Designing an antibody Fv against the alkylated DNA repair dioxygenase AlkB

The starting design is an antibody Fv that has no well-defined modelled position on its target, the alkylated DNA repair dioxygenase AlkB. Every structure and outcome here is a computed view of the interface, and none is a laboratory measurement.

Target sequence, possibly a single domain: MTERFVSRHDEPLTSNDLEICQRALDGILARLKVGKDTEEAQRAAAIIIELYRQGVHQDKQLVELAAVARGVGNPD

Starting design: VH: QVHLVQSGAEVKKPGASVKVSCKASGYTVTGYDMHWVRQAPGQRLEWMGWILPLIDDTRYSQKFQDRVTITRDTSASTAYMELSSLRSEDTAVYYCALIIVTSSGNRLEIWGQGTMVTVSS VL: DIVMTQSPDSLAVSLGERATINCKSSQNLYSSDIKQNALAWYQQKPGQPPKLLFYWASIRQSGVPDRFSGSGSGTDFTLTISSLQAEDVAVYYCHQTNDNPPTFGGGTKVEIK

The two are predicted to dock like this:
């Protein structure tokens, strides 16, 4: 069984998991020019953590999907 | 430059509680993992738990889960670790550590200076 | 828990000579998510907090001298000091972050012979 198909929604995140999420958060906040101590940052972090728990484990993918979820599209 | 400054040394009796503070100077404690680690004299480092301030999520080592509480005060840029029901084997230096990871993959770790907690009769 | 076993417990090395510290984990530390081994090395001097030397087994932290190197994969890892200096006298710890709880090795005390 590959790790890709294992649900981890109720499991504690590891330091590796949080590192990937933190990289993604840093990336989207830089894109949005949003400070880390803001409500926007908290919403982005929550979206990233949820995407991670649903199986999205690549930081670049997390950034793109979180941007879409917030209604911030890619450049056309 | 970020610095972590911990509260001063404590001497406690068995059964008491201790609350160690960890203040970040130069920014708020909202964007990065903060870990608590202890080291008994002559022993290895031992992870106790962490807090992820952005979502106010805490996780504890199973060993300490029933005795440790990690909290934060964002307005004061301070995190706290409280250990209850102290025993002599809890005598140790307690550290807070902040892990910063950038989108470019650079990693920076900032450690507090340590807080000696002595538990003796 | 992942058990981290260091060897030797202590090591006496002449100035300018090579010091080799081994670390073995009870489980594979390779993470497919980060495509790295989740292994770090720390240096700790008396009365001081630990200082990060390497993360992901071999990635040097800024400010760590070139004489230090980290290597290994899977369950077997090595920290090497190619030419020991006086300021390198310390206890060295390996540390895994691949599974909860994160755990440390027992340490290796490096002294000058």
């Amino acid at each position: 069984m590959t790790e890709r198909f294992v649900s981890r929604h109720d499991e504690p995140l590891t330091s590796n998991d949080l590192e990937i999420c933190q990289r993604a958060l840093d990336g989207i906040l830089a894109r949005l020019k949003v400070g880390k101590d803001t409500e926007e940052a908290q919403r982005a972090a929550a979206i990233i953590i949820e995407l991670y728990r649903q199986g999205v484990h690549q930081d670049k993918q997390l950034v793109e999907l979180a941007a879409v979820a917030r209604g911030v599209g890619n450049p056309d | 430059q970020v610095h972590l400054v911990q509260s001063g040394a404590e001497v406690k009796k068995p059964g008491a509680s201790v609350k160690v503070s960890c203040k970040a100077s130069g920014y708020t404690v909202t964007g990065y993992d903060m870990h608590w680690v202890r080291q008994a004299p002559g022993q290895r480092l031992e992870w106790m738990g962490w807090i992820l301030p952005l979502i106010d999520d805490t996780r504890y080592s199973q060993k300490f889960q029933d005795r440790v509480t990690i909290t934060r005060d964002t307005s004061a840029s301070t995190a706290y670790m409280e250990l209850s029901s102290l025993r002599s084997e809890d005598t140790a230096v307690y550290y807070c550590a902040l892990i910063i990871v950038t989108s470019s993959g650079n990693r920076l770790e900032i450690w507090g200076q340590g807080t000696m907690v002595t538990v003796s009769s | 828990d992942i058990v981290m076993t260091q060897s030797p417990d202590s090591l006496a090395v002449s100035l300018g000579e090579r010091a080799t510290i081994n670390c073995k984990s009870s489980q594979n530390l390779y993470s497919s998510d980060i495509k790295q081994n989740a292994l770090a090395w720390y240096q700790q001097k008396p009365g001081q907090p630990p200082k990060l030397l390497f993360y992901w087994a071999s990635i040097r932290q800024s400010g760590v001298p070139d004489r230090f190197s980290g290597s290994g994969s899977g369950t077997d890892f090595t920290l090497t000091i190619s030419s020991l200096q006086a300021e390198d006298v310390a206890v060295y710890y390996c540390h895994q972050t691949n599974d909860n709880p994160p755990t440390f090795g027992g340490g290796t005390k490096v002294e000058i012979k």

Residues are numbered sequentially along each chain, without an antibody numbering scheme. Each variant is made from, and compared with, the best design so far, called the parent.

The first variant is heavy-chain T102R, in CDR-H3. With the starting pose uncertain, T102 has no contacts to assign. The change seems to help predicted binding, and the variant becomes the parent. R102 only grazes target R23 and D26, so attraction to the acidic D26 is a plausible but thinly supported reason.

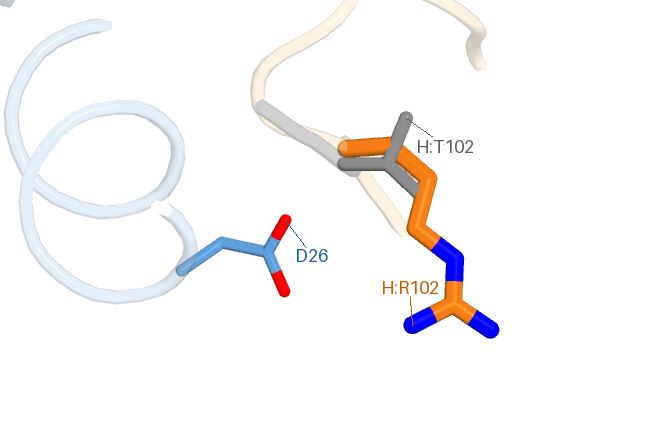
Heavy-chain T102R beside target D26, with the old side chain gray, the new one orange and the target blue. Dashes in these pictures mark polar contacts in a single prediction; the text goes by what most predictions agree on, which may be fewer bonds.

Heavy-chain N106S, in CDR-H3, comes with light-chain D33R, in CDR-L1. N106 has no consistent contact, while D33 hydrogen-bonds to target Y52 and H57 but lies near the like-charged target D17. Following these substitutions, the target is expected to be bound better than by the parent, and both are kept. R33 forms salt bridges with target E11 and D17 and bonds to the P12 backbone. S106 stays unengaged, and light-chain W56 leaves target E19. Turning repulsion into attraction is the likely benefit, though the substitutions are not separated.

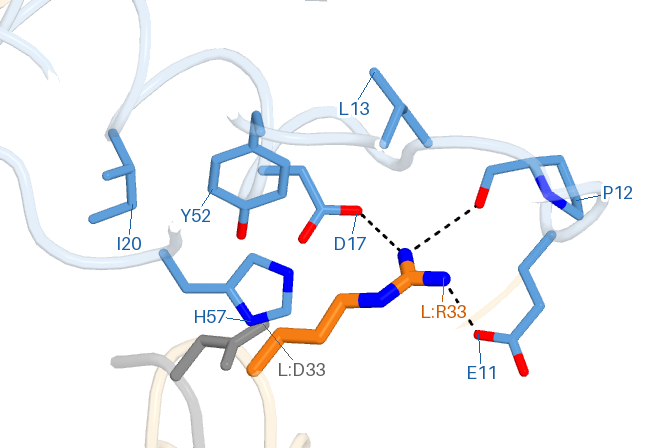
Light-chain D33R among target E11, P12, D17, Y52 and H57.

Heavy-chain R102K and light-chain R33N replace both new arginines. In the parent, R102 pairs with target D26 near the positive K36, and R33 pairs with target E11 and D17. The predicted effect is neutral for binding, so the parent stays. K102 loses the salt bridge, while N33 hydrogen-bonds to target R8, D17 and H57. Neutral hydrogen bonds may be able to stand in for charge at light-chain 33.

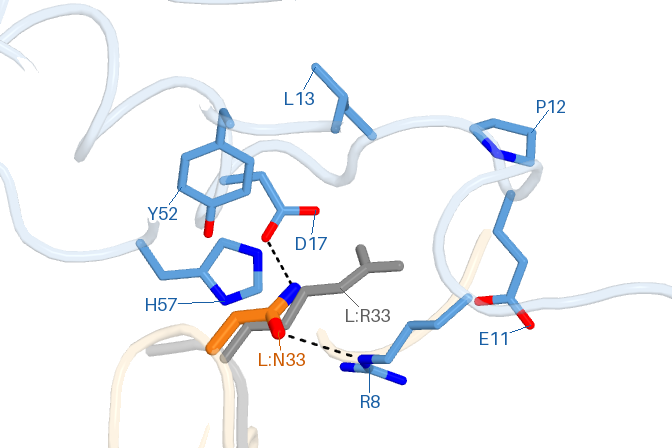
Light-chain R33N with target R8, E11, D17 and H57.

Light-chain R33W alone replaces the partner of target E11 and D17. This change seems to hurt predicted binding badly and is dropped. The Fv can no longer be placed reliably, probably because a bulky ring cannot supply the polar bonds that arginine or asparagine makes here.

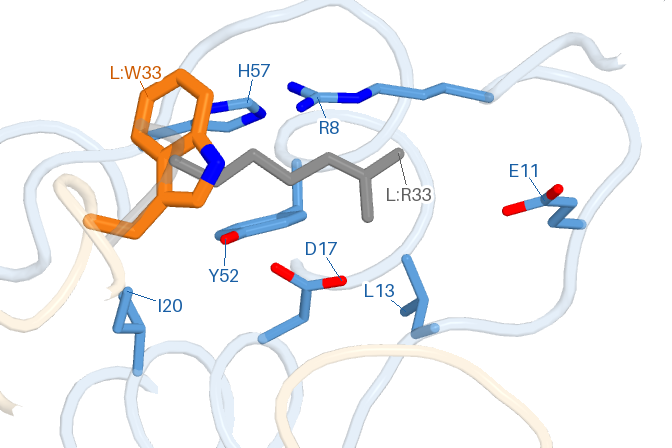
Light-chain R33W with target E11, D17, Y52 and H57.

Heavy-chain Y32H/S103K alters a CDR-H1 tyrosine resting against target Q22 and a CDR-H3 serine that bonds to target D26 through backbone and side chain. The target is expected to be bound worse than by the parent, which is retained. No dependable pose emerges. Lysine complements aspartate in charge but may be too long for the serine's close fit, and the lost tyrosine could also matter.

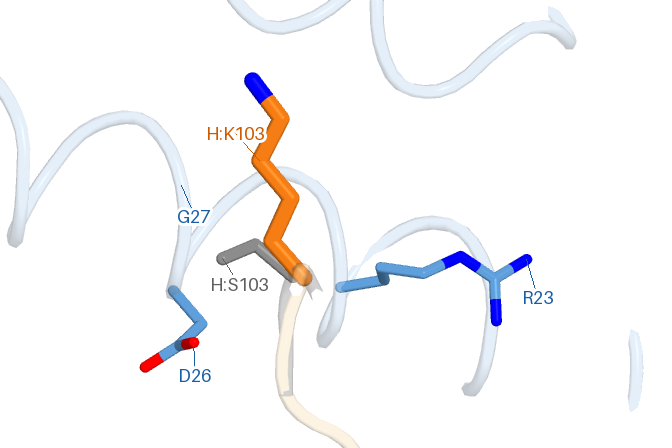
Heavy-chain S103K near target R23, D26 and G27.

Heavy-chain R102S with light-chain R33D removes the arginines that pair with target D26 and with target E11 and D17, respectively. The computed effect is unfavorable for binding, and the arginines stay. S102 only brushes target R23 and D26. D33 regains its bonds to target Y52 and H57 but again sits beside D17. Lost salt bridges and renewed repulsion probably both contribute.

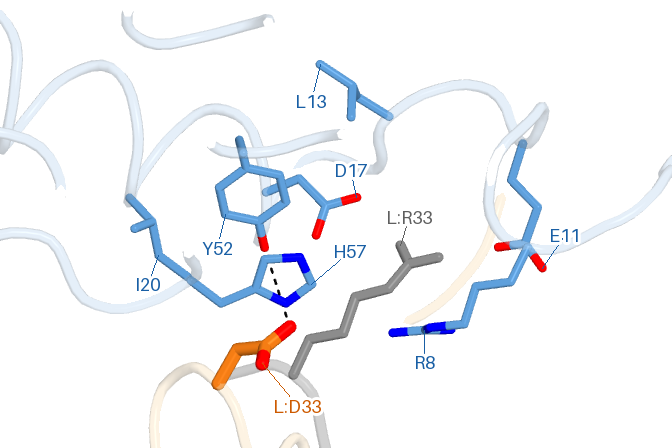
Light-chain R33D with target E11, D17, Y52 and H57.

Heavy-chain L54I, in CDR-H2, is paired with light-chain S31Y, in CDR-L1. L54 touches target A45, and S31 has no regular partner. The pair seems to help in the prediction and is carried forward. I54 contacts target Q42 as well as A45, while Y31 lies against target N16 and I20 and hydrogen-bonds to D17 and Y52. Heavy-chain W50 loses target T14. Either substitution could account for the gain, since both widen the contact surface.

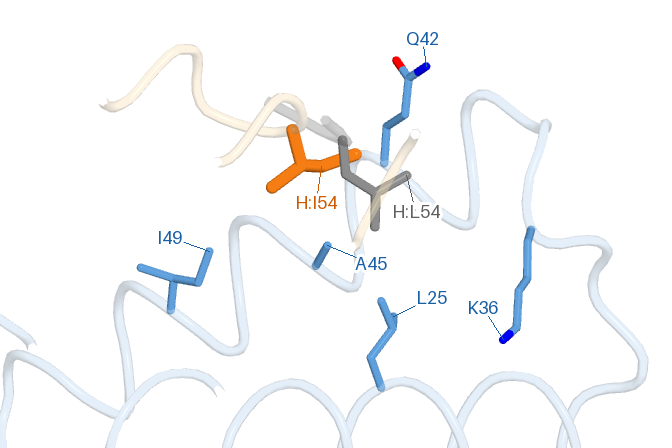
Heavy-chain L54I with target Q42, A45 and I49.

Heavy-chain L52I/V101I makes two conservative changes. L52, in CDR-H2, skims target L18 and I49, and V101, in CDR-H3, sits against target E19 and Q22 with a backbone bond to Q22. Afterwards the target is expected to be bound about as well as by the parent, which stays. I52 settles closer to its neighbors and I101 also reaches target R23. The contacts do not explain why this extra packing brings no benefit.

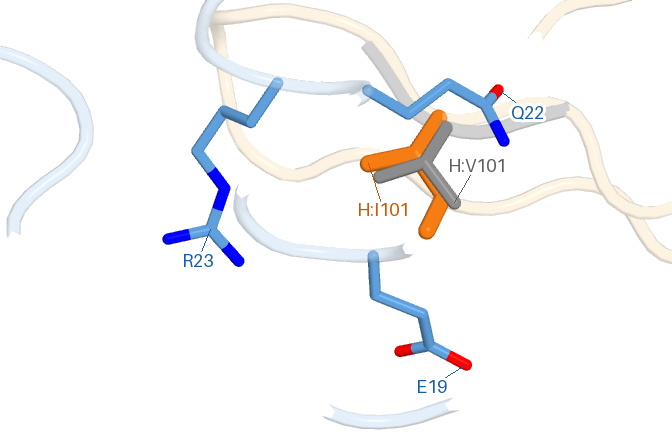
Heavy-chain V101I with target E19, Q22 and R23.

Heavy-chain I99T/S103E changes two CDR-H3 residues: I99, whose backbone bonds to target Q22, and S103, which bonds to target D26. The predicted effect is strongly unfavorable for binding, and the variant is discarded. Its pose is unresolved. Glutamate would put a negative charge beside target D26, a likely problem, although I99T may share the blame.

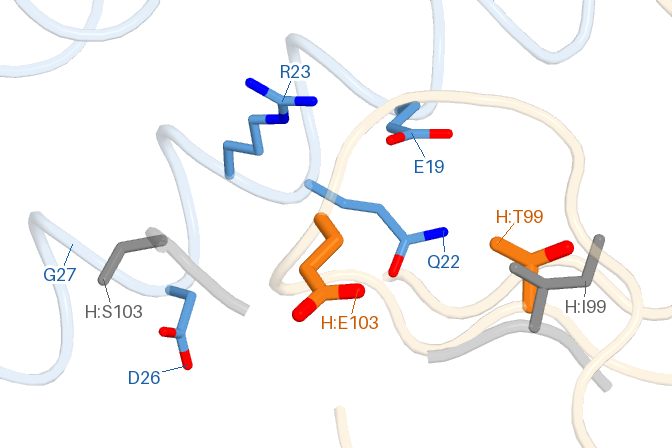
Heavy-chain I99T/S103E laid onto the parent's pose, with target E19, Q22 and D26.

Heavy-chain I54F/V101I is combined with light-chain Y31D. I54 contacts target Q42 and A45, V101 contacts target E19 and Q22, and Y31 bonds to target D17 and Y52. The combination seems to hurt modelled binding severely and is not kept. The Fv has no settled placement. Since V101I is tolerated in an earlier variant, suspicion falls on the larger ring at heavy-chain 54 or the new acid near target D17.

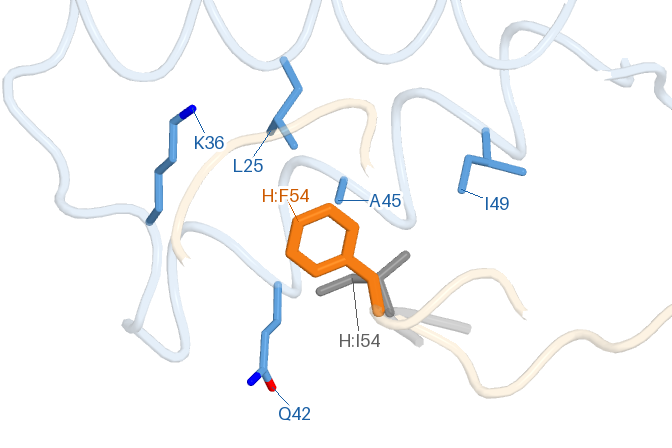
Heavy-chain I54F laid onto the parent's pose, with target L25, K36, Q42 and A45.

Heavy-chain G31F/R102Q replaces a CDR-H1 glycine that lightly touches target Q22 and L25, along with the arginine lying against target D26. The target is predicted to be bound far worse than by the parent, so neither is adopted. No reliable pose remains. Phenylalanine may crowd the target helix, and glutamine gives up the positive charge near target D26.

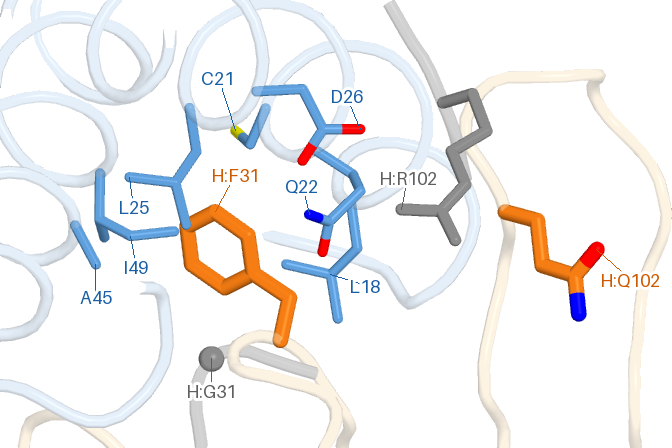
Heavy-chain G31F/R102Q with target L18, Q22, L25 and D26.

Heavy-chain I54T changes only the residue facing target Q42 and A45. The computed effect is highly unfavorable for binding, and isoleucine stays. The complex loses its defined arrangement. Threonine is branched like isoleucine but smaller and polar, which suggests that this site needs hydrophobic bulk.

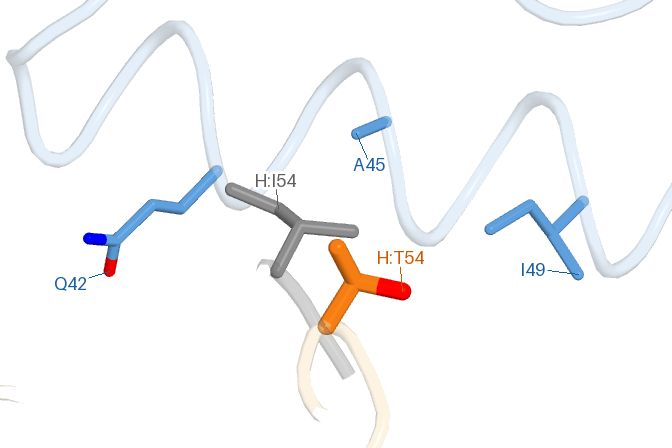
Heavy-chain I54T with target Q42, A45 and I49.

Heavy-chain W50V/R59W lies in CDR-H2, where W50 touches target L18 and R59 sits near the like-charged target R53. The change seems to help predicted binding and gives the next parent. W59 covers target P12, L13 and L18, while V50 has no consistent contact and heavy-chain I55 loses target I49. The pair probably trades repulsion for nonpolar contact, with valine perhaps making room for the new ring.

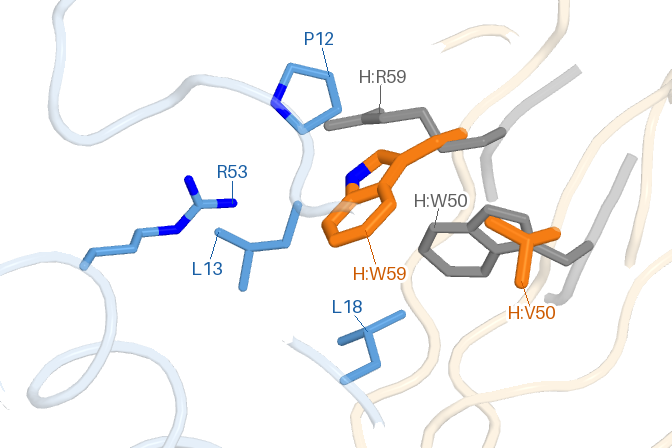
Heavy-chain W50V/R59W with target P12, L13, L18 and R53.

Light-chain K35G/Q61A alters CDR-L1 and CDR-L2 residues that have no lasting contact with the target. Following it, binding is expected to be worse than the parent's, and the pair is dropped. Neither new residue engages the target, but other contacts shift: heavy-chain T28 gains a bond to target D37, for example, and light-chain Y31 loses one to target T14. The cause is unclear, though glycine may loosen CDR-L1.

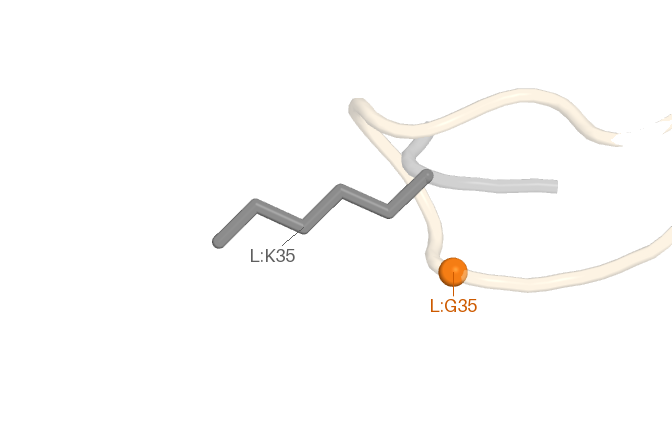
Light-chain K35G, with no target residue near enough to draw.

Heavy-chain I54F/R102S comes with light-chain Y31D. In this parent, I54 meets target A41, Q42 and A45, R102 lies near target K36, and Y31 bonds to target T14 and D17. The predicted effect is very unfavorable for binding, so the parent stands. F54 adds contacts with target L25 and K36, but S102 hardly reaches the target and D31 exchanges the tyrosine's bonds for a like charge beside target D17. That exchange is a likely cause, though it is not isolated.

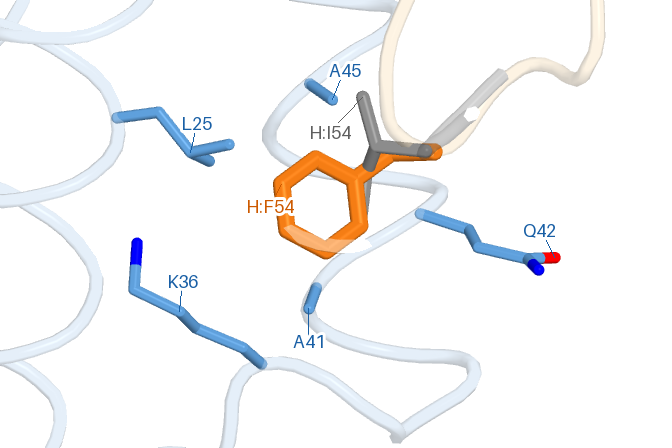
Heavy-chain I54F with target L25, K36, A41, Q42 and A45.

Heavy-chain W59R is paired with light-chain T97S, in CDR-L3. W59 covers target P12, L13 and L18, and T97 bonds to target N16 through backbone and side chain. The change seems to hurt computed binding and is left behind. R59 makes only a bond to the target L13 backbone, and S97 retains just its backbone bond. Both losses plausibly count.

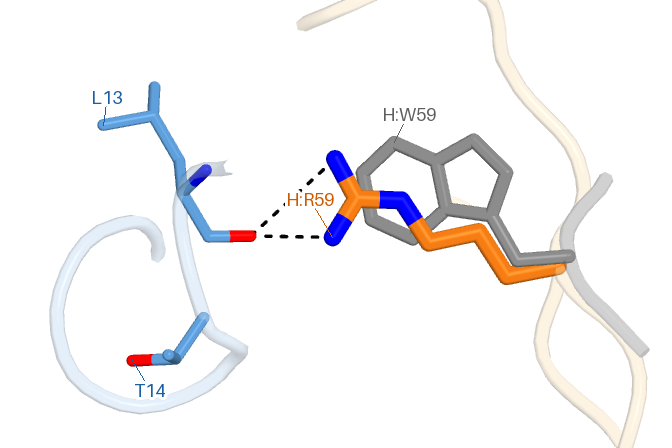
Heavy-chain W59R near target L13 and T14, with the parent laid onto the variant's pose.

Heavy-chain G31D/D33I, in CDR-H1, comes with light-chain I59T, in CDR-L2. Of the old residues, only D33 has a steady contact, with target L18. The target is expected to be bound better than by the parent, and all three are kept. D31 forms a salt bridge with target K36 and a backbone bond to Q22, despite lying near D26. I33 spreads across target L18, E19 and Q22, while T59 stays unengaged. The new charge pair and a nonpolar partner for target L18 are the likely reasons.

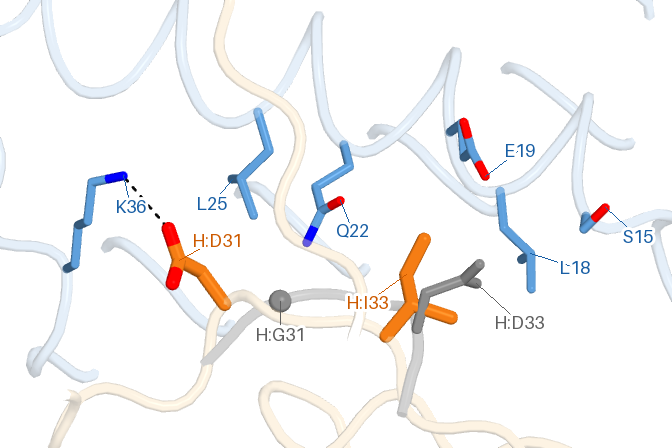
Heavy-chain G31D/D33I with target L18, E19, Q22 and K36.

Heavy-chain I54T/R107N replaces the isoleucine against target A41, Q42 and A45 and a CDR-H3 arginine paired with target E19. The modelled effect is strongly unfavorable for binding, and the parent is unchanged. The pose becomes uncertain. I54T is very damaging alone in an earlier parent, so the cost of removing the salt bridge cannot be judged.

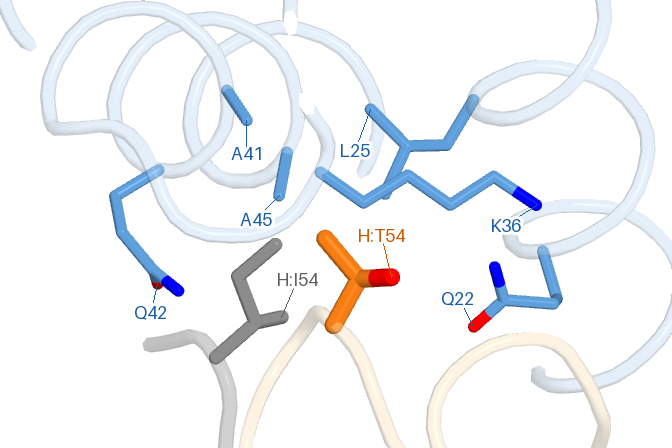
Heavy-chain I54T with target A41, Q42 and A45.

The best design overall carries heavy-chain G31D/D33I/W50V/L54I/R59W/T102R/N106S and light-chain S31Y/D33R/I59T. Its interface is confidently modelled, and it is predicted to bind far better than the starting design.

Final design: VH: QVHLVQSGAEVKKPGASVKVSCKASGYTVTDYIMHWVRQAPGQRLEWMGVILPIIDDTWYSQKFQDRVTITRDTSASTAYMELSSLRSEDTAVYYCALIIVRSSGSRLEIWGQGTMVTVSS VL: DIVMTQSPDSLAVSLGERATINCKSSQNLYYSRIKQNALAWYQQKPGQPPKLLFYWASTRQSGVPDRFSGSGSGTDFTLTISSLQAEDVAVYYCHQTNDNPPTFGGGTKVEIK

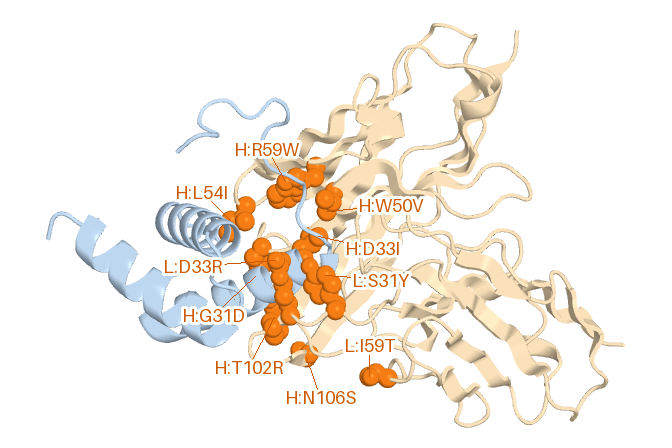
The whole final complex, with the target pale blue, the binder pale orange and the side chains that differ from the start as orange spheres.

The predictions favor a binder that covers the target's nonpolar surface and matches the charges around it. On the heavy chain, I33, V50, L52 and W59 gather around target L18, while I54 and I55 cover the target helix from A41 to I49. Heavy-chain 54 does best with a sizeable aliphatic side chain. Heavy-chain V101 lies along target E19, Q22 and R23, and the favored polar partners are a basic heavy-chain 102 and a small hydrogen-bonding 103 at target D26. Heavy-chain R107 pairs with target E19, and heavy-chain D31 with target K36. On the light chain, the region around target N16 and D17 suits tyrosine at 31, arginine or perhaps asparagine at 33, and threonine at 97.

The clearest things to avoid, each predicted to fail on its own, are threonine at heavy-chain 54 and tryptophan at light-chain 33. Combined substitutions also argue, less directly, against acids at light-chain 31 and 33, long charged residues at heavy-chain 103, phenylalanine at heavy-chain 31 or 54, and giving up the positive charge at heavy-chain 102 or the tryptophan at heavy-chain 59.